Reshaping an antibody against a DUF721 domain protein

The surface this antibody covered was mostly helical. It combined a hydrophobic patch of methionine, isoleucine and leucine side chains with a polar border of glutamates, glutamines and a histidine. It belonged to a DUF721 domain-containing protein from a Bacteroidota bacterium.

Target sequence: MARRSNQQPLSEVIRELMSNYRLEGKLQKARIIEAWPQVTGEMITNHTRDLYFKGSKLFVKLDSPALKTELSYQKSQIIKSLNEIVGQEIVSDIIFS

Starting antibody Fv: VH: QVQLVQSGAEVKKPGSSVKVSCKASGGSFSILAISWVRQAPGQGLEWMGWIFAVDGKTNYAQKFQGRVIITADESSNTAYMELNSLKSEDTAVYYCAKRLFHAGSPRSNNNPFIIGIWGQGTMVTVSS VL: DIVLTQTPLSLPVSLGDQASISCRSSQSLLKKNGSNSLHWYLQKPGQSPKLLIYKVSNRASGVPDRFSGSGSGTDFTLKISRVEAEDLGVYFCSQTGGDQRTTFGAGTKLELK

Predicted starting complex, target first:
């Protein structure tokens, strides 16, 4: 059976795969950000000022030191719940500020 | 260790008011979400209300609406429950309890807070 | 409001017995607008209540694995596989809704025969 690899250079196949991974990653990160209210509830969401990714880390700005402390104790559970929503290990850590 | 320490027992007359304090202590512990629950002698648990200390929002059980005032002072790490117009049937042990965060499901309007750490209780006796 | 009905109200046991406590909700806890969750508390004689099981089946920190919770919808069960003396006391089921309003069952007293 003839392979189709001789129709495309190996470098072009690699670029296409990496482009697809970047798009998929962006979509899953958007799903994680949309899921924040469902995981943390209305009360915490109303005090969340900003959410953004740097790499695999989710940065969360909260307007209360008490919320930062409380959610820091529950970081692992929040990461697990967020990743379960998308079915993948997208969030590796959460940074509260 | 994280602890909730409540004010001491009180004896009150009908028609008066009581204010029970609940102070959080230990480590980096803070008052965030506090519920108040009472237990009449030999009876079960009765939820009275909650406060979210960040913004002072409260929610009271219908039975206590108009008689109960729940407040919090983040600077002193203390929550308060005031019950007015006391009757003999208000004789009970009054508990404060810290609600612990547990991440919710993907459904909307989820409540991630669960009553977890309880104070030692404050006996309030109302007698004529 | 949601009413929780516990059965039995009193459960006499011998040490080493299996015990089973039922909690029935007047409405399904699987609601479209949010998940109401069922929890279990133990109040030992002379003590404050302590969280035992949360969200139906999750053991709180330090709770032995002889405790298990199960159920869905309107019917929930707490099981103790082998009762020990430290397990004696009153067990309460509880539910909390999306507005954080809470109700408790009337309690089940686990006591020696």
């Amino acid at each position: 059976m003839a392979r189709r690899s001789n129709q495309q250079p190996l470098s072009e196949v690699i670029r296409e795969l990496m482009s697809n991974y970047r798009l998929e990653g962006k979509l899953q990160k958007a799903r994680i950000i949309e899921a924040w209210p469902q995981v943390t509830g209305e009360m915490i969401t109303n005090h969340t000022r900003d959410l953004y990714f740097k790499g695999s880390k989710l940065f969360v700005k909260l307007d209360s030191p008490a919320l930062k402390t409380e959610l820091s104790y529950q970081k692992s559970q929040i990461i697990k719940s967020l990743n379960e929503i998308v079915g993948q290990e997208i969030v590796s850590d959460i940074i509260f500020s | 260790q994280v602890q909730l320490v409540q004010s001491g027992a009180e004896v009150k007359k009908p028609g008066s008011s009581v204010k029970v304090s609940c102070k959080a202590s230990g480590g980096s512990f803070s008052i965030l979400a506090i519920s108040w629950v009472r237990q009449a002698p030999g009876q079960g648990l009765e939820w009275m209300g909650w406060i979210f200390a960040v913004d002072g929002k409260t929610n009271y059980a219908q039975k206590f609406q108009g008689r109960v005032i729940i407040t919090a002072d983040e600077s002193s790490n203390t929550a308060y429950m005031e019950l007015n117009s006391l009757k003999s049937e208000d004789t009970a042990v009054y508990y404060c309890a810290k609600r612990l965060f547990h991440a919710g499901s993907p459904r909307s309007n989820n409540n991630p807070f669960i009553i977890g750490i309880w104070g030692q209780g404050t006996m309030v006796t109302v007698s004529s | 409001d949601i009413v929780l009905t516990q059965t039995p109200l009193s459960l006499p046991v011998s040490l080493g017995d299996q015990a089973s406590i039922s909690c029935r909700s007047s409405q399904s806890l699987l609601k479209k607008n949010g998940s109401n969750s069922l929890h279990w508390y133990l109040q030992k004689p002379g003590q404050s209540p302590k969280l035992l099981i949360y969200k139906v089946s999750n053991r709180a920190s330090g709770v032995p694995d002889r405790f298990s919770g199960s159920g869905s919808g309107t019917d929930f069960t707490l099981k103790i596989s082998r009762v020990e003396a430290e397990d004696l006391g009153v067990y309460f089921c509880s539910q909390t809704g999306g507005d954080q309003r809470t109700t408790f069952g009337a309690g089940t007293k686990l006591e020696l025969k």

The structures and binding effects described here are model predictions, and none is an experimental finding. Antibody residues are marked HC (heavy chain) or LC (light chain), and unmarked residues are the target's. Numbering runs sequentially along each chain, without an antibody numbering scheme.

At the start, CDR-H1 lay against the target's Leu67, Glu70 and Tyr73, and CDR-H2 against Met43, His47, Ser64 and Leu67. The long CDR-H3 spanned contacts from Val39 to Ile85, with HC Lys98 forming a salt bridge to Glu70. LC Gln100 touched Met43. Each variant was compared with the baseline, meaning the best design up to that point.

The first variant had valine in place of HC Leu32 (CDR-H1) and histidine in place of HC Gly104 (CDR-H3). It ranked about the same, so the baseline stayed. The valine kept Leu67 and Glu70 and added Ala66. The histidine exchanged glycine's backbone-to-backbone hydrogen bond with Val39 for a backbone bond to Ser81, so gains and losses may have cancelled.

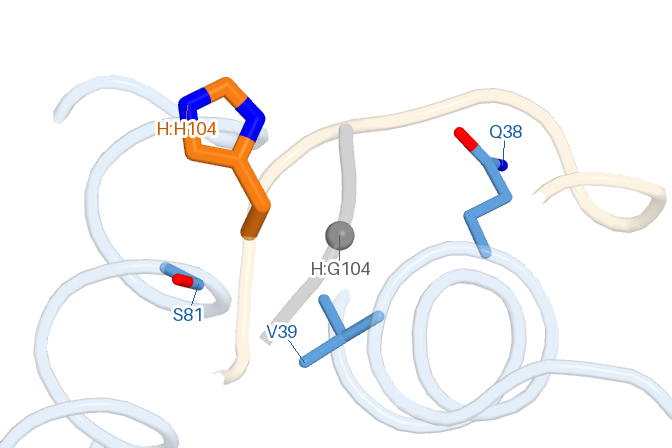
Histidine in place of HC Gly104 near Gln38, Val39 and Ser81, with the old side chain gray, the new one orange and target residues blue. Each close-up shows one of several predicted models, with close polar atoms joined by dashes; the text follows the consensus of the predictions, so the two can differ.

With leucine in place of HC Val54 (CDR-H2) and alanine in place of HC Gly104, predicted affinity increased, and this became the baseline. Leucine met the same His47, Ser64 and Leu67, perhaps filling the space more fully, although HC Asp55 lost its hold on His47. Alanine kept the Val39 hydrogen bond, added a nonpolar contact there and also bonded to Ser81 through its backbone. Either change could have helped.

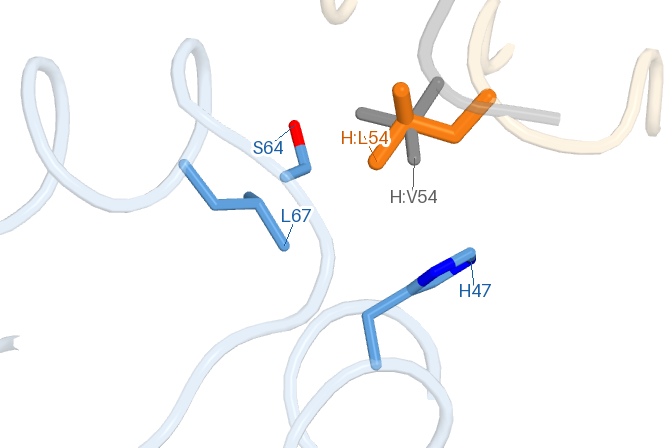
Leucine in place of HC Val54, beside His47, Ser64 and Leu67.

Next came valine in place of HC Phe52 (CDR-H2), with tryptophan in place of HC Ala104 and isoleucine in place of HC Pro106 (both CDR-H3). Predicted affinity fell sharply, and the antibody could not be placed reliably. The phenylalanine had covered Met43, and the proline Glu84 and Ile85. Tryptophan may have been too large for alanine's spot against Val39, but the causes could not be separated.

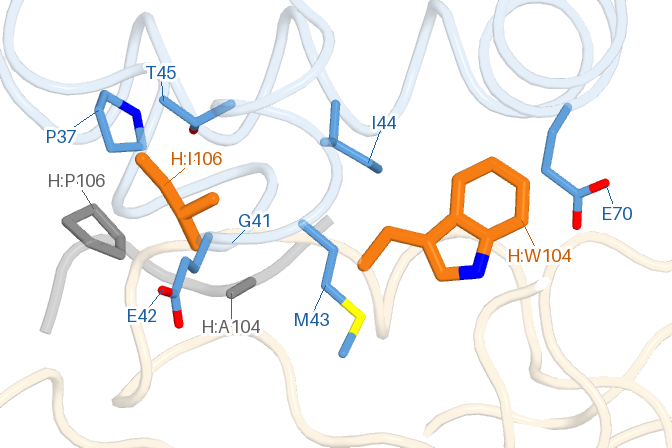
Tryptophan in place of HC Ala104 and isoleucine in place of HC Pro106, overlaid on the earlier pose, with target residues including Pro37, Gly41 and Ile44.

Asparagine in place of HC Ser30 (CDR-H1), with prolines in place of HC Ala103 and HC Asn111 (CDR-H3), ranked far better, and all three were carried forward. Asparagine settled against Ala66, which serine had only grazed. HC Pro103 added Gln74 to alanine's contacts with Gln77 and Ile78, while LC Gln100 left Met43. Position 111 made no lasting contact before or after. Proline restricts the backbone, so the pair may have steadied the long loop in a useful shape.

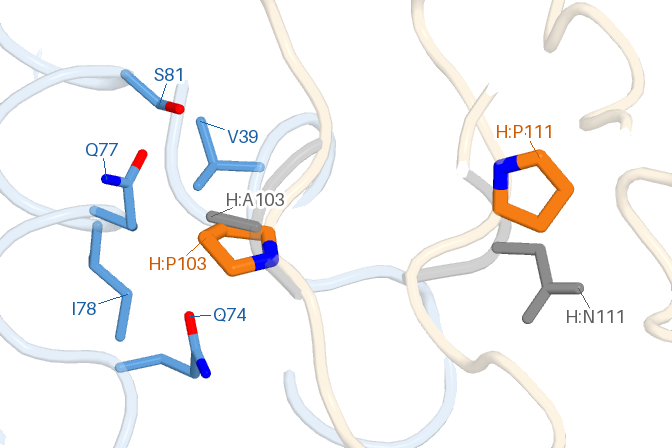
Prolines in place of HC Ala103 and HC Asn111, with Val39, Gln74, Gln77 and Ile78.

Predicted affinity decreased steeply with phenylalanine in place of HC Leu54, plus isoleucine in place of HC Ser105 and histidine in place of HC Asn109 in CDR-H3. No dependable binding arrangement emerged. The serine and asparagine had only brushed Ser81 and Gln38, respectively, whereas leucine sat against His47, Ser64 and Leu67, where a rigid ring may have fitted poorly.

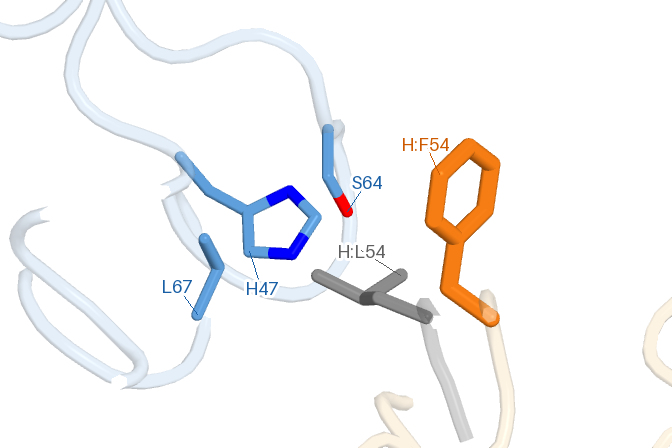
Phenylalanine in place of HC Leu54, overlaid on the earlier pose by His47, Ser64 and Leu67.

Another variant combined isoleucine in place of HC Leu32, valine in place of HC Phe52 and tyrosine in place of HC Phe113 (CDR-H3). It ranked far worse. Isoleucine added Met43 and Ala66, and valine still reached Met43, but HC Trp50 lost that residue. Tyrosine left Ile44 for Met43 and a hydrogen bond to the Thr40 backbone. Poorer aromatic cover of the hydrophobic patch may have outweighed the new contacts.

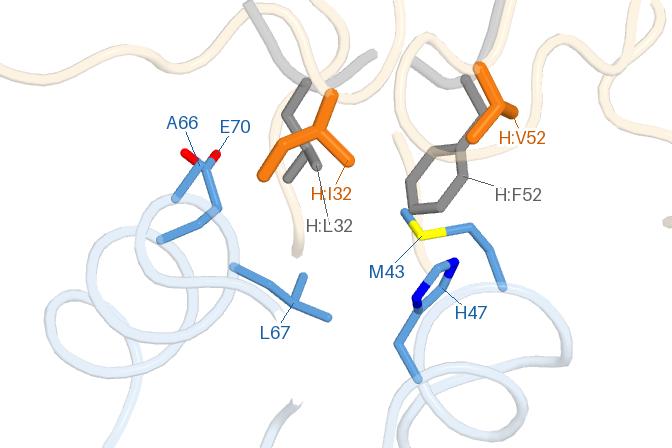
Isoleucine in place of HC Leu32 and valine in place of HC Phe52, near Met43, Ala66, Leu67 and Glu70.

Valine in place of HC Phe29 (CDR-H1) and tryptophan in place of HC Phe113 raised predicted affinity, giving a new baseline. Neither residue at position 29 held a steady target contact. The larger tryptophan ring kept Ile44 and extended to Glu70, making it the likelier contributor. HC Pro111 now rested on Val39 and Thr40, and HC Leu32 on Ala66, while HC Pro112 released Thr40.

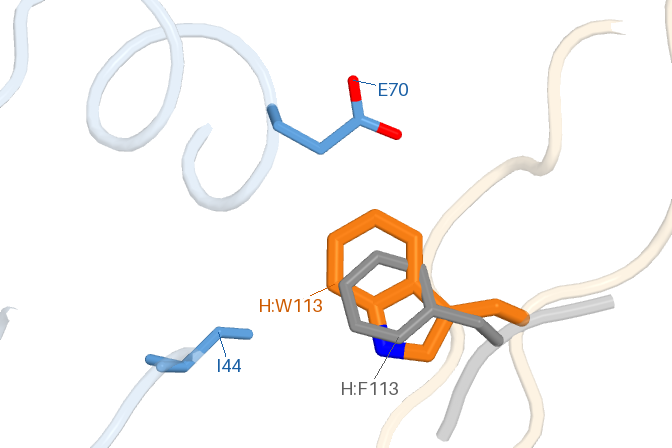
Tryptophan in place of HC Phe113, beside Ile44 and Glu70.

Aspartate in place of HC Phe101 (CDR-H3), paired with tyrosine in place of HC Pro106, ranked far worse and left the binding position uncertain. The phenylalanine had nestled among Thr40, Ile44, Glu70, Leu71, Gln74 and Ile78, with its backbone bonded to Glu70. Burying a negative charge in that largely nonpolar pocket would be costly. The proline's contacts with Gln38, Glu84 and Ile85 were also at stake.

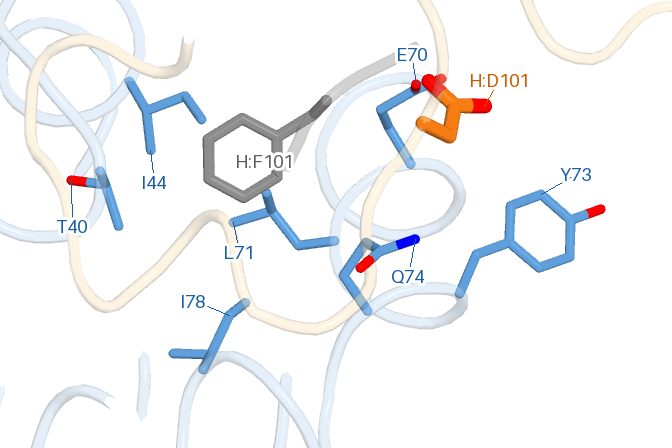
Aspartate in place of HC Phe101, overlaid on the earlier pose among Ile44, Glu70, Leu71 and Ile78.

When glycine went in place of HC Phe101 and aspartate in place of HC Pro111, predicted affinity fell a long way. Again the model found no convincing complex. Glycine had no side chain to fill the pocket, and aspartate put a charge where proline had lain along Val39, Thr40 and Gly41.

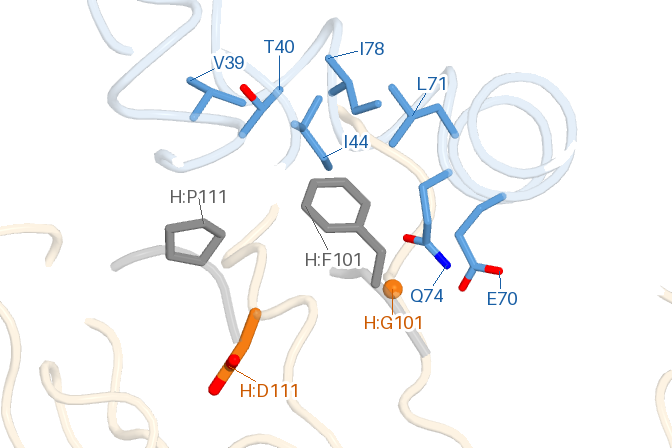
Glycine in place of HC Phe101 and aspartate in place of HC Pro111, overlaid on the earlier pose near Val39, Thr40, Ile44 and Leu71.

Leucine in place of HC Phe101, with phenylalanine back in place of HC Trp113, produced a large decrease in predicted affinity. Leucine reached only Leu71 and Gln74, and position 113 kept Ile44 but lost Glu70. HC Pro103 came off Gln74, and HC Pro111 off Val39 and Thr40. Both replacements were hydrophobic, which suggested that size and shape mattered too.

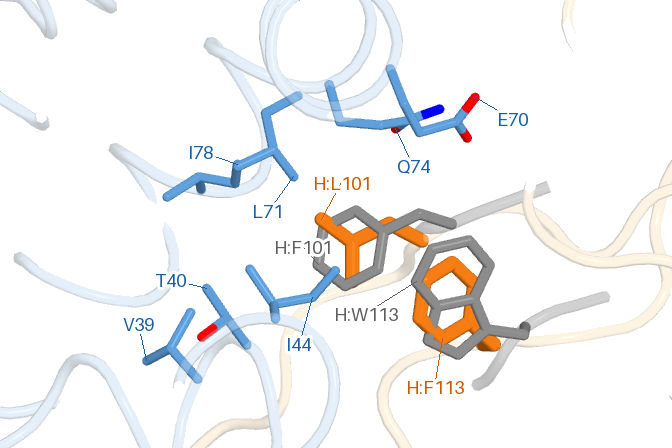
Leucine in place of HC Phe101 and phenylalanine in place of HC Trp113, with Ile44, Glu70, Leu71 and Gln74.

Aspartates in place of HC Ala104 and HC Ser105 ranked far worse. Position 104 kept its backbone bond to Ser81 but lost Val39 altogether. Position 105, formerly at the fringe of Gln38 and Ser81, now carried a negative charge close to Glu84. Repulsion may have shifted the loop, since HC Pro106 also left Glu84 and HC Pro111 left Val39 and Thr40.

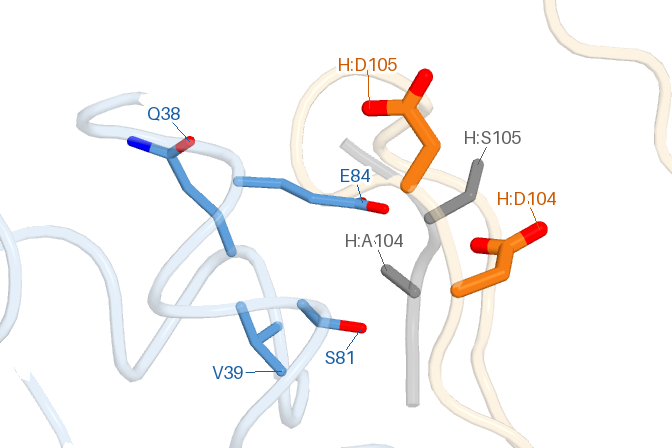
Aspartates in place of HC Ala104 and HC Ser105, near Val39, Ser81 and Glu84.

With tryptophan in place of HC Leu32 and arginine in place of HC Pro111, predicted affinity fell heavily. The antibody adopted a different pose, in which tryptophan merely skimmed Ala30 and arginine sat near the like-charged Arg31. The original sites, leucine's by Ala66, Leu67 and Glu70 and proline's along Val39 to Gly41, may have lacked room for such bulk.

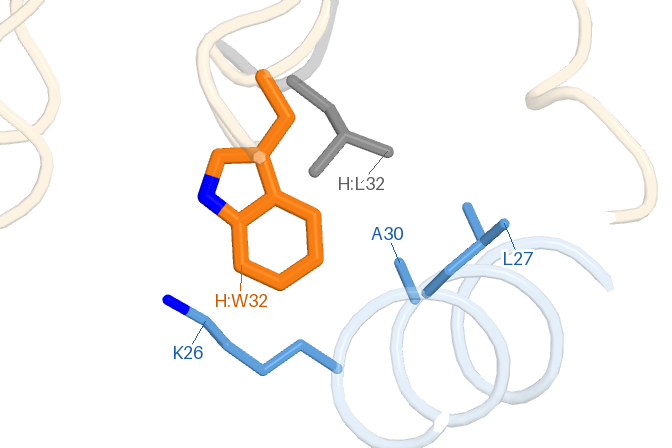
Tryptophan in place of HC Leu32 near Lys26, Leu27 and Ala30, with the old binder overlaid on the new pose.

Restoring valine in place of HC Leu54, together with glycine in place of HC Pro111, ranked worse. Valine held His47 but missed Ser64 and Leu67. Glycine gave up proline's contacts from Val39 to Gly41 and probably loosened the loop. HC Ser28 gained a hydrogen bond to Tyr73, while HC Phe101 no longer leaned on Glu70.

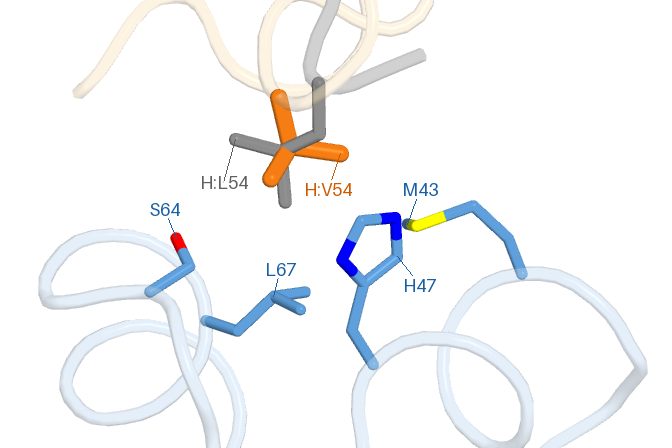
Valine in place of HC Leu54, with His47, Ser64 and Leu67.

Glutamate in place of HC Leu54, methionine in place of HC Pro106 and glutamine in place of HC Ser108 (CDR-H3) decreased predicted affinity greatly. The resulting complex was too uncertain to interpret. A charge would be expected to suit Leu67 poorly, and methionine lacked the constraint of the proline that had met Glu84 and Ile85. The serine had hardly reached Gln38.

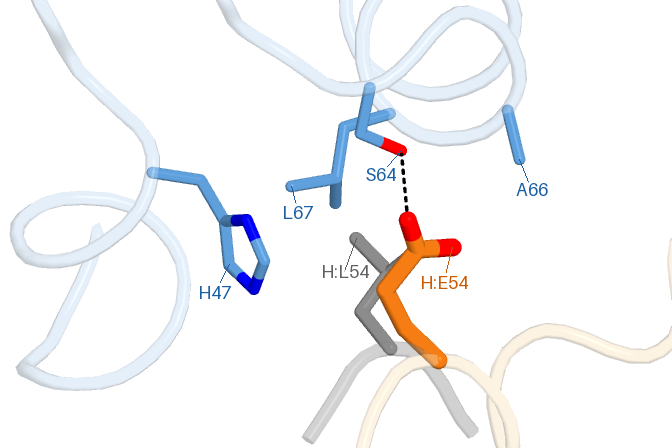
Glutamate in place of HC Leu54, near His47, Ser64, Ala66 and Leu67.

Tyrosines in place of HC Leu54 and HC Trp113, with isoleucine in place of HC Arg99 (CDR-H3), ranked far worse. HC Tyr54 traded Ser64 for Ala66 and hydrogen-bonded to Glu70. HC Tyr113 left Glu70 and bonded to the backbone of Thr40, Met43 and Ile44, while position 99 stayed peripheral. HC Phe101 lost its contact and backbone bond with Glu70. The new hydrogen bonds may have come at the cost of a better fit.

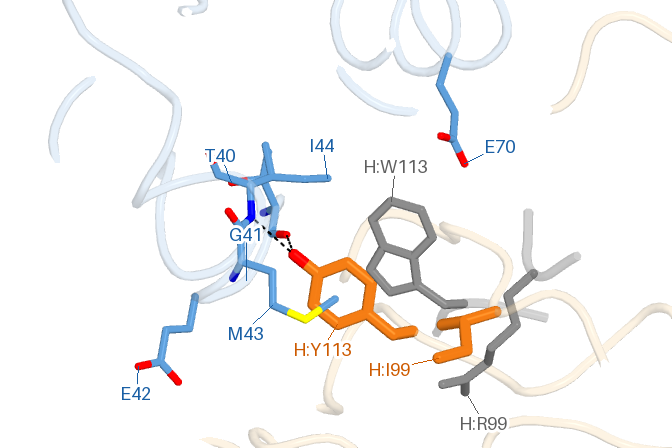
Tyrosine in place of HC Trp113 and isoleucine in place of HC Arg99, with Thr40, Met43, Ile44 and Glu70.

Predicted affinity fell with tyrosine in place of HC Arg99 and aspartate in place of HC Pro111. Tyrosine, like arginine, scarcely met Glu70, though a positive charge near it was gone. Aspartate lost proline's contacts from Val39 to Gly41. The earlier variant pairing this aspartate with HC Gly101 had fared much more poorly, hinting that the empty pocket accounted for much of that loss.

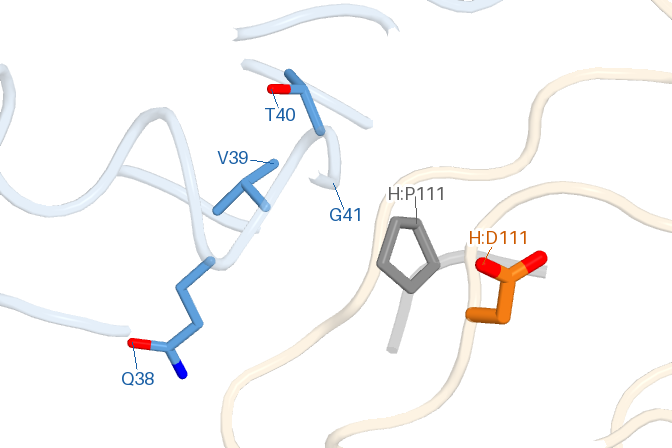
Aspartate in place of HC Pro111, near Gln38, Val39, Thr40 and Gly41.

Glutamine in place of HC Phe101, aspartate in place of HC Ser105 and arginine in place of HC Ser108 ranked far worse. No trustworthy placement was found. Both serines had been marginal contacts, so a polar amide in the phenylalanine pocket was a likely cause, possibly compounded by aspartate near Glu84.

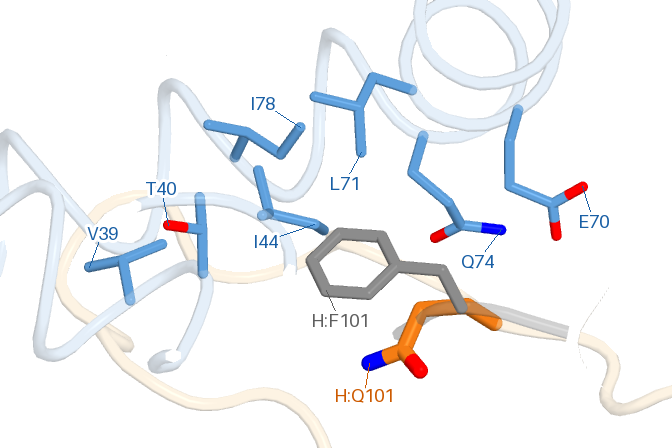
Glutamine in place of HC Phe101, overlaid on the earlier pose among Thr40, Ile44, Leu71 and Ile78.

The best design overall was the baseline that introduced HC Val29 and Trp113, and it also carried HC Asn30, Leu54, Pro103, Ala104 and Pro111. It ranked far better than the start, with a confidently predicted interface in which HC Asn30 hydrogen-bonded to Glu70 and HC Lys57 formed a salt bridge with Glu42.

Final sequence: VH: QVQLVQSGAEVKKPGSSVKVSCKASGGSVNILAISWVRQAPGQGLEWMGWIFALDGKTNYAQKFQGRVIITADESSNTAYMELNSLKSEDTAVYYCAKRLFHPASPRSNNPPWIIGIWGQGTMVTVSS VL: DIVLTQTPLSLPVSLGDQASISCRSSQSLLKKNGSNSLHWYLQKPGQSPKLLIYKVSNRASGVPDRFSGSGSGTDFTLKISRVEAEDLGVYFCSQTGGDQRTTFGAGTKLELK

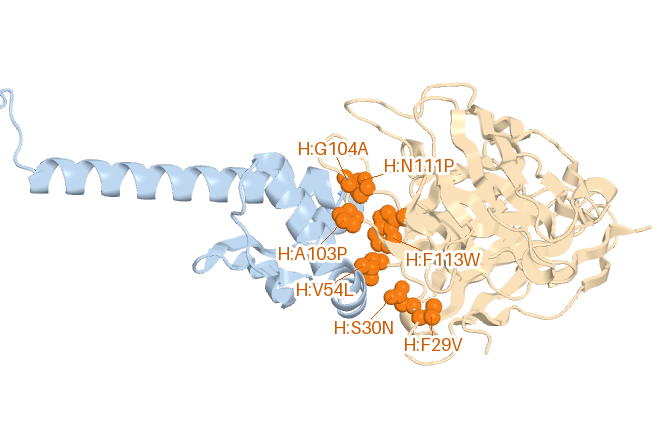
The whole final complex, with the target pale blue, the antibody pale orange and side chains that differ from the start as orange spheres.

Although no change was tested alone, the predictions favored an aromatic core: HC Phe101 in the pocket lined by Ile44, Leu71 and Ile78, HC Trp113 across Ile44 and Glu70, and HC Trp50 and Phe52 over Met43. Around it they favored medium aliphatic side chains against Leu67, with leucines at HC 32 and 54. In CDR-H3 they favored a small alanine at HC 104 against Val39 and prolines at HC 103, 106 and 111. The best design answered the target's Glu42 and Glu70 with lysines.

The changes to avoid, on these predictions, were smaller or polar residues at HC 101, acidic residues near Glu84, rings or a negative charge at HC 54, tyrosine at HC 113 and loss of the prolines at HC 106 and 111. Added hydrogen bonds did not rescue variants that disturbed the fit of the core.